# Mutating a nanobody against the DNA translocase FtsK

The target was the DNA translocase FtsK (SpoIIIE) from Bacillus.

Target sequence: MKKYEISFIVFLRRRTMEEKIKEYVDRIYEPVKEWVITRKIISTTMLQRRFRIGYTRAARIINRLEENNIIEPREGRGPRKVLANK

Starting nanobody, numbered sequentially along the chain: QVQLVESGGGLVQAGGSLRLSCAASGSIFGRSRFGWYRQAPGKERELVAAINSTGRTHYADSVKGRFTISRDNAKNTVYLQMNSLKPEDTAVYYCNFRLFKYGGSSVSRVSYWGKGTPVTVSS

Predicted complex (target, then binder):
Amino acid sequence: MKKYEISFIVFLRRRTMEEKIKEYVDRIYEPVKEWVITRKIISTTMLQRRFRIGYTRAARIINRLEENNIIEPREGRGPRKVLANK
Amino acid sequence: QVQLVESGGGLVQAGGSLRLSCAASGSIFGRSRFGWYRQAPGKERELVAAINSTGRTHYADSVKGRFTISRDNAKNTVYLQMNSLKPEDTAVYYCNFRLFKYGGSSVSRVSYWGKGTPVTVSS
């Protein structure tokens, strides 16, 4: 197999994974974010109750909020501090 | 597994500058986020600055305008440019690297910490 062919195959796999990760943004992410920025603290349970969603969906949204510096990055569990500015 | 190599700490006079670096290597997949934390003796560890893979940043109020976080995605390296240093900035600075996984039925984030690099700002 030629070097270019191997590199091209690896490149396509990386792009596909990145596209899947990008496309995995929840449809309610923006409404959730808009509500979260009005809070001082947030938790998975608060999202579940407020938006009537399951744990896994709430956890995904929490992770995206953390990734985007909207909420405090924390080790372990517990309430997360909302980061007021950008 | 991901390994973090920190550098750039040391002793500096008030008003001076330092640049911290932290390189992440190993099995890196998905979206990621770097953070710099610091801990002074007798105090809790606090977030200083953070940057995600698309360049979105956050700064603690105490360092805004003086510190700049940046990253090189190709090298998986984060930098903290610390200017106009004050004695109050004296602390051990820790690099934090987080990976985020959003696929399938699993939801996870994995966190890695550096050993810390001491920064001392003398008056």

Every structure and binding outcome described here was computed rather than measured.

## CDR3 and CDR2 along the target helix

The V107N mutant probably bound about as tightly as the starting design, by prediction. In CDR3, valine had rested against target A59 and R60. Asparagine kept the R60 contact and exchanged the other for a hydrogen bond to target N63. The trade appeared even, and the starting design remained the running best.

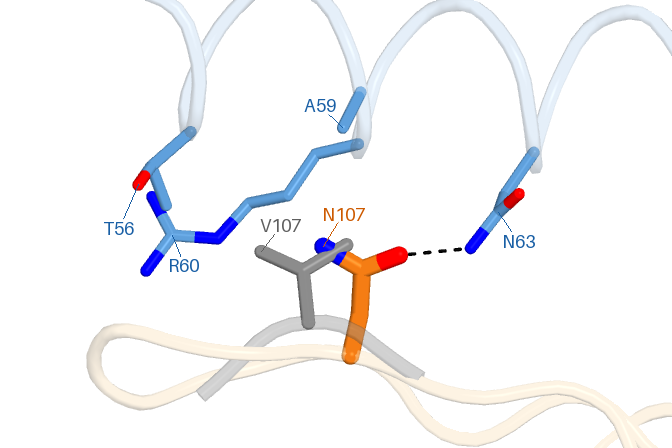
V107N beside target T56, A59, R60 and N63, with the old side chain in gray, the new one in orange and target residues in blue. Throughout, dashed lines are the polar contacts of just the one model drawn; only those that persist from model to model count as bonds in the text.

With R56I in CDR2, the modelled complex seemed more tightly bound. Both residues lay against target N68 and made a backbone hydrogen bond to target N69, but arginine also placed a positive charge near target K33. Isoleucine probably helped by removing that repulsion while keeping the useful contacts. The mutation was carried forward.

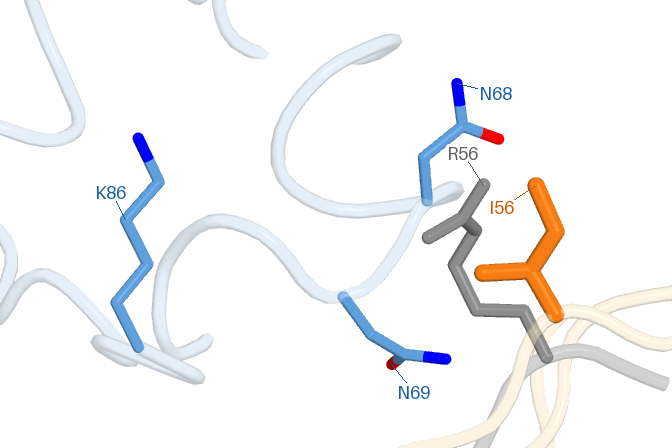
R56I with target N68, N69 and K86.

After S106G in CDR3, the binder showed about the same predicted affinity as the running best. Serine had only grazed target R60, and glycine made no lasting contact, so there was apparently little to lose. S106 was retained.

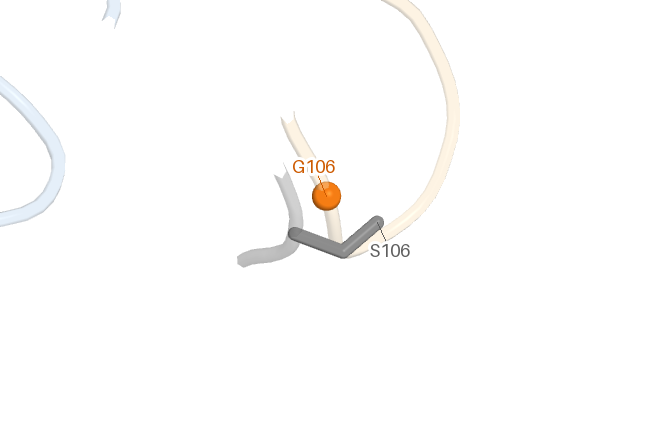
S106G, with no target residue near enough to be drawn.

When R109T was tried in CDR3, computed binding held steady. Arginine had formed a salt bridge with target E66 and hydrogen bonds to target N63 and the backbone of R74 and G76, whereas threonine merely brushed N63. Relief from the nearby positive charge of target R80 may have offset these losses. The mutation was not kept.

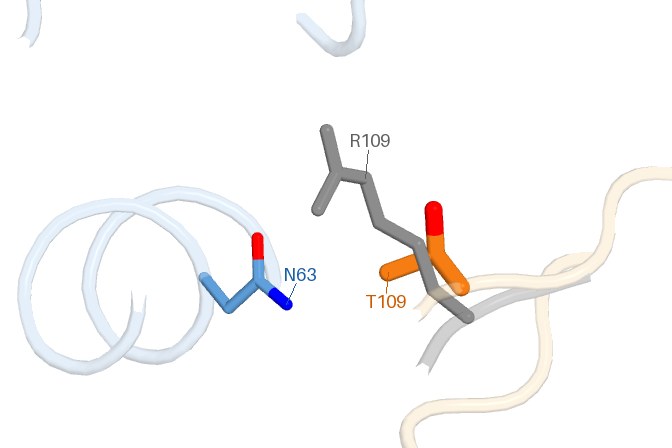
R109T beside target N63, with the old binder laid onto the new pose.

## In and around CDR2

Predicted binding under N52Y and T57L, both in CDR2, was severely impaired. Binder N52 had fitted against target E67, hydrogen bonding to its backbone and to target N68, while binder T57 only skimmed target N69 and N85. The mutant could not be placed reliably on the target. A bulky tyrosine may not have fitted the small polar site, but the mutations were not tested separately, and both were dropped.

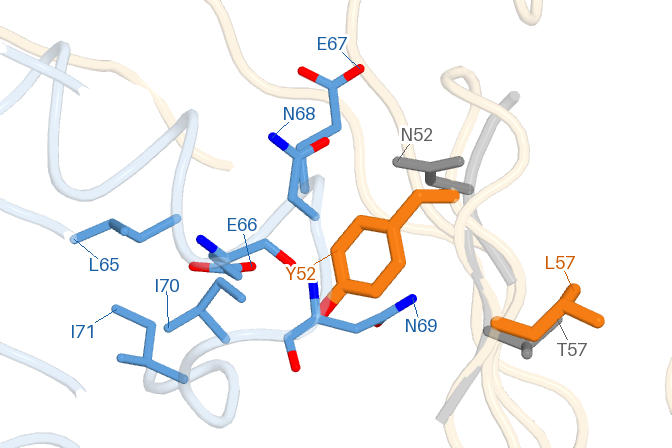
N52Y and T57L laid onto the earlier design's pose, with target residues L65 to I71.

For A50Q in CDR2 with S111H in CDR3, the prediction was much worse binding. The original residues had made only glancing contacts, A50 with target N69 and S111 with target E75. Larger side chains may have crowded the interface, although no dependable binding arrangement emerged to show this. Neither mutation was kept.

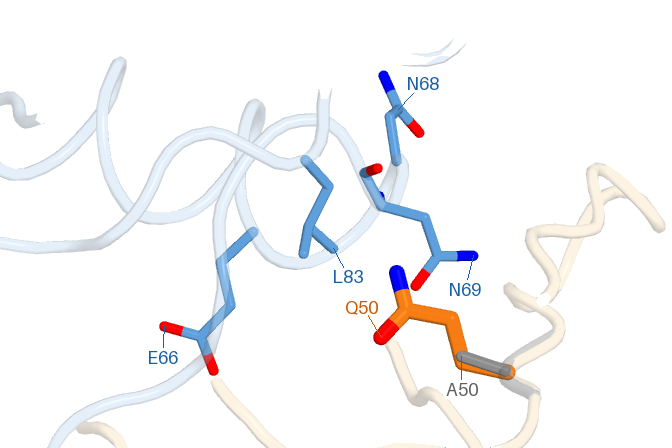
A50Q laid onto the earlier design's pose, with target E66, N68, N69 and L83.

## The surface around target E66 and N69

The mutant combining H58Y in CDR2 with F100Y in CDR3 was predicted to be probably tighter than the running best. Y58 still lay against target N69 and L83, though it lost histidine's hydrogen bond to target N85. Y100 preserved the ring's contacts with target N63, E66 and E67 and added a hydrogen bond to E66. A hydroxyl suits a carboxylate partner, which offered a plausible explanation, but the gain belonged to the pair. Both were carried forward.

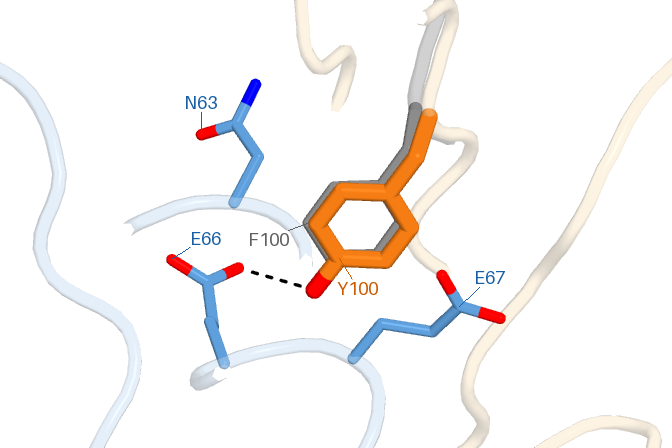
F100Y with target N63, E66 and E67.

With R33M in CDR1 and A50H in CDR2, the modelled complex seemed far more loosely bound. R33 had hydrogen bonded to target N69 and the E66 backbone and leaned on target P73. Methionine only packed against target E67, while H50 reached P73. Despite some new contacts elsewhere, binder N52 and I56 lost their interactions with target N68, and binder Y58 left target N69. The pair appeared to have displaced CDR2 and was discarded.

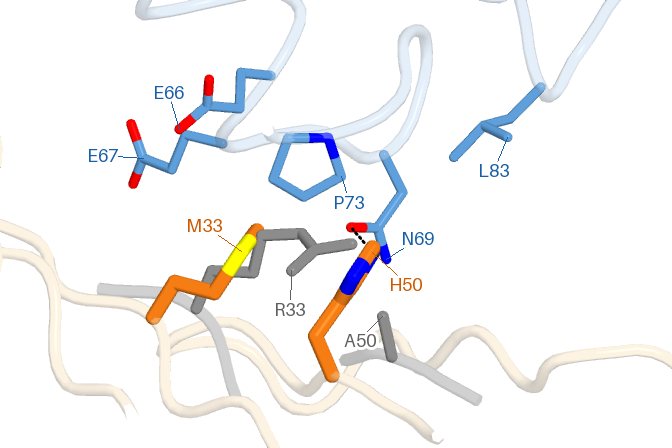
R33M and A50H with target E66, E67, N69, P73 and L83.

## The CDR3 tip and the aromatic contacts

After S105R in CDR3, predicted affinity was on a par with the running best. Serine had lightly touched target T56, and arginine did little more with target T56 and R60. Binder R31 gained packing against target I21 without evident benefit, and S105 stayed.

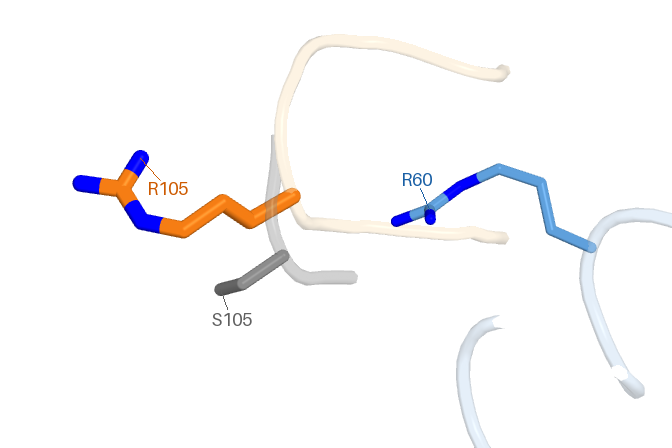
S105R beside target R60.

When Y58V and Y100N were tried together, computed binding dropped sharply. V58 still touched target N69 and L83. N100 hydrogen bonded to target E67 but lacked the ring's packing and its bond to target E66. Nearby, binder Y102 lost its packing against target R64 and its hydrogen bonds to the target backbone at N63 and R64. The ring at position 100 may therefore have supported the loop, though Y58V could also have contributed. Both tyrosines were retained.

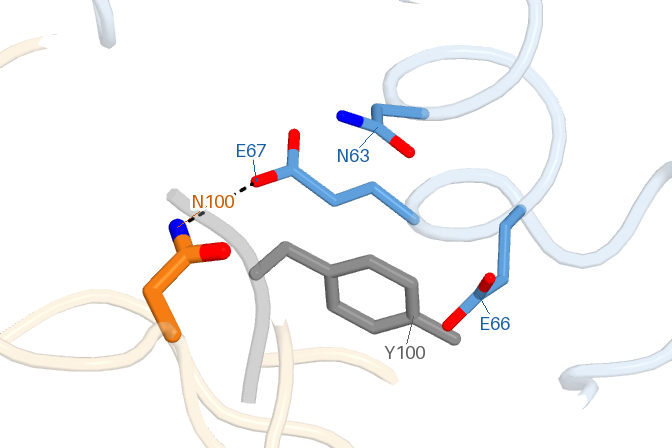
Y100N with target N63, E66 and E67.

## CDR1 and the far side of CDR3

Predicted binding under S32R in CDR1 was impaired. Serine had sat just within reach of target E67, and arginine found no stable partner. Binder R33 gained packing against E67, while binder R109 lost its hydrogen bond to the target R74 backbone. These small shifts did not clearly explain the decline, and the mutation was dropped.

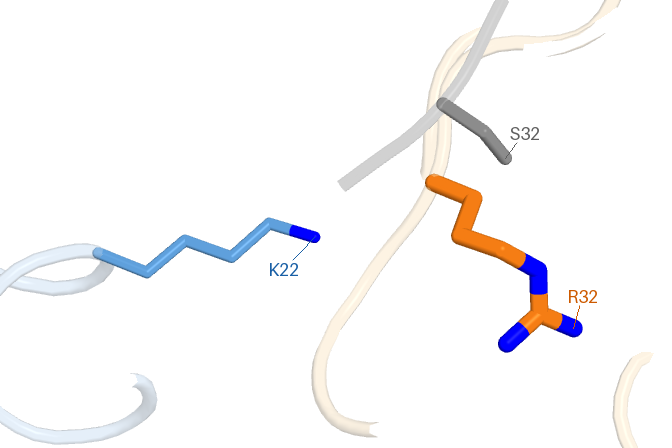
S32R with target K22.

For R33T in CDR1 with R109V in CDR3, the prediction was improved binding. T33 replaced arginine's contacts with target E66, N69 and P73 by a hydrogen bond to the target E67 backbone. V109 packed against target N63, giving up arginine's hydrogen bonds and E66 salt bridge but also removing a like charge near target R80. Binder R98 lost its salt bridge to target E75.

Contacts alone did not account for the gain. Long, charged side chains are costly to immobilize and strip of water, so the arginines may not have repaid that cost. Both mutations were carried forward, their separate effects unknown.

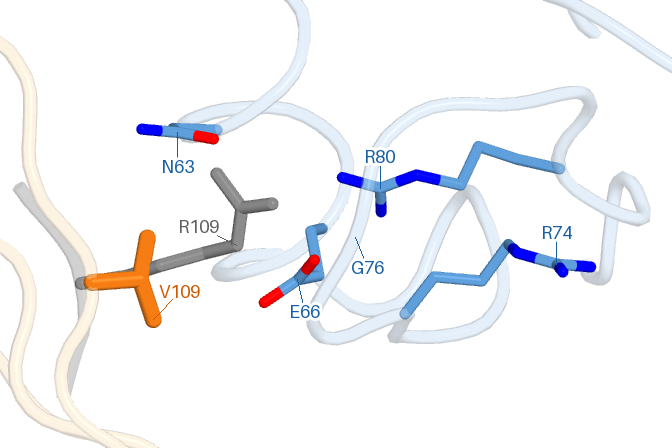
R109V with target N63, E66, R74, G76 and R80.

The V110Y mutant was, by prediction, probably indistinguishable from the running best. Neither side chain at this CDR3 position engaged the target consistently. The salt bridge between binder R98 and target E75 returned without apparent benefit, and V110 stayed.

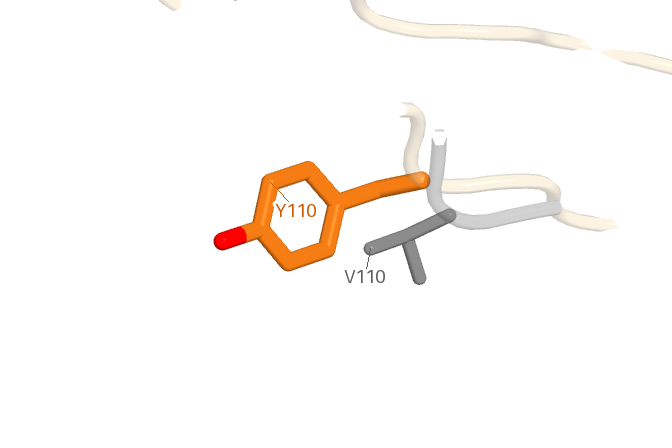
V110Y, with no target residue close enough to be shown.

With R31I in CDR1, the modelled complex seemed more loosely bound. Arginine had made a salt bridge with target E67 and a hydrogen bond to the target I21 backbone. Isoleucine touched both residues but could form neither bond, and binder Y102 lost its bond to the target R64 backbone. Here the arginine's polar contacts apparently outweighed its closeness to the positive R64, and R31 was retained.

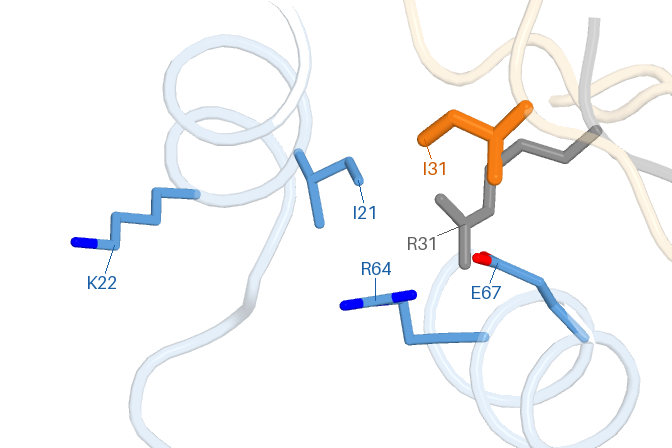
R31I with target I21, K22, R64 and E67.

## CDR2 and CDR3 across the binding face

After S53T in CDR2 and V107T in CDR3, the binder showed predicted affinity level with the running best. Position 53 lost only a faint contact with target E67. T107 stayed against target R60 and replaced packing against target N63 with a hydrogen bond. As with asparagine earlier, a small polar residue seemed to serve about as well as valine. Neither mutation was kept.

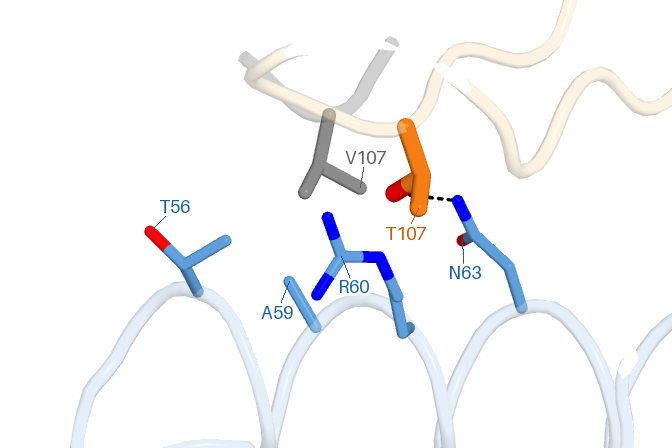
V107T with target T56, A59, R60 and N63.

When Y58V was tried alone, computed binding fell. Valine reached the same target residues as tyrosine, N69 and L83, but presumably covered them less fully, and binder V109 lost its packing against target N63. This suggested that Y58V had contributed to the earlier loss alongside Y100N. Y58 stayed.

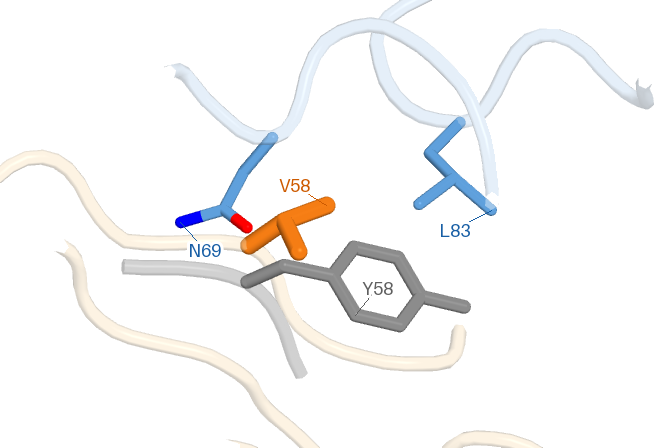
Y58V with target N69 and L83.

Predicted binding under N52K in CDR2 and R98T in CDR3 was greatly impaired. N52 had hydrogen bonded to target N68 and the E67 backbone, while R98 had paired with target E66 and rested on target P73. No trustworthy placement was found for the mutant. Lysine was perhaps too long for the first role, and threonine could not supply the salt bridge, but the loss could not be assigned to either. Both were discarded.

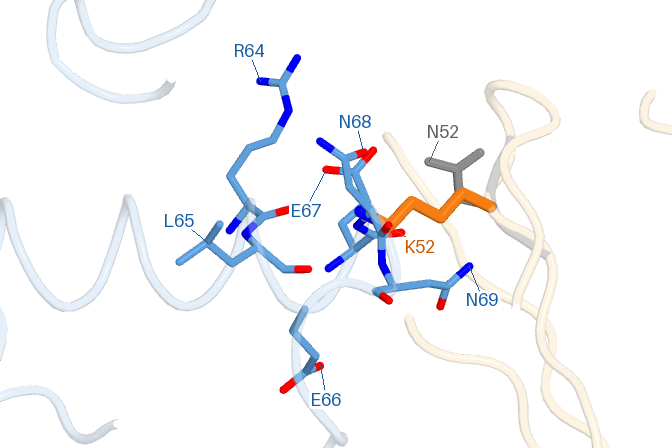
N52K laid onto the earlier design's pose, with target residues R64 to N69.

For Y58H in CDR2 with Y102E in CDR3, the prediction was that binding held. Histidine kept the contacts with target N69 and L83. Y102 had packed against target N63 and R64 and hydrogen bonded to their backbone and to target E67, whereas glutamate only hydrogen bonded to N63.

Elsewhere, binder T33 lost its bond to the E67 backbone, and binder V107 and V109 left N63. V107 instead reached target A59, and binder R98 regained its salt bridge to target E75 while approaching target R80. These shifts did not readily explain why losing the ring was tolerated. The running best was unchanged.

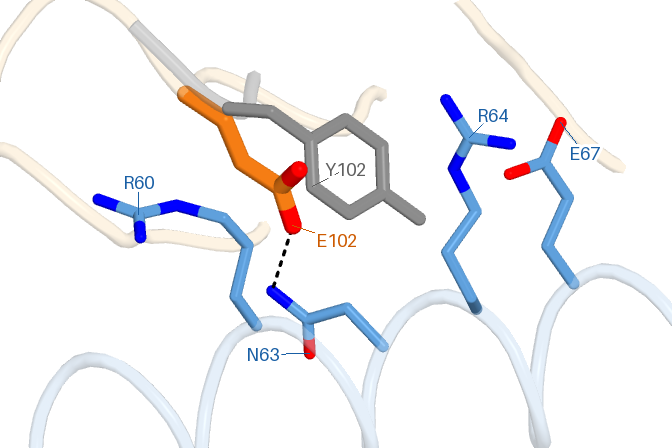
Y102E with target R60, N63, R64 and E67.

## The interface as a whole

The best design overall carried R33T, R56I, H58Y, F100Y and R109V. It was predicted to bind far better than the starting nanobody, with moderate confidence in the modelled interface.

Final sequence: QVQLVESGGGLVQAGGSLRLSCAASGSIFGRSTFGWYRQAPGKERELVAAINSTGITYYADSVKGRFTISRDNAKNTVYLQMNSLKPEDTAVYYCNFRLYKYGGSSVSVVSYWGKGTPVTVSS

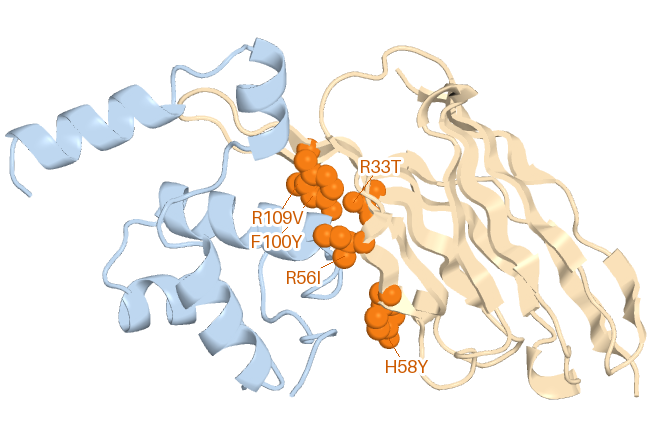
The final complex, with the target in pale blue, the binder in pale orange and the side chains that differ from the start as orange spheres.

The predictions favored a binder that followed the target from R60 to N69 and supplied partners for its acidic E66 and E67. Binder R31 and R98 provided the salt bridges, and a compact, polar N52 hydrogen bonded to the end of the helix. Rings were favored at binder position 58, over target N69 and L83, and at position 100, where tyrosine combined packing with a bond to E66. The evidence for positions 52, 98 and 100 came only from paired mutations.

Compact, uncharged residues were favored at binder position 56, near target K33, and jointly at positions 33 and 109, the latter near target R80. Binder position 107 accepted valine, threonine or asparagine, and the mutations at 105, 106 and 110 mattered little. Even the well-connected Y102 could be replaced when accompanied by Y58H.

The predictions argued against isoleucine at binder position 31, arginine at 32 and valine at 58. Every pair that enlarged A50 or N52 also fared much worse, so the models favored keeping both small where CDR2 met the end of the target helix.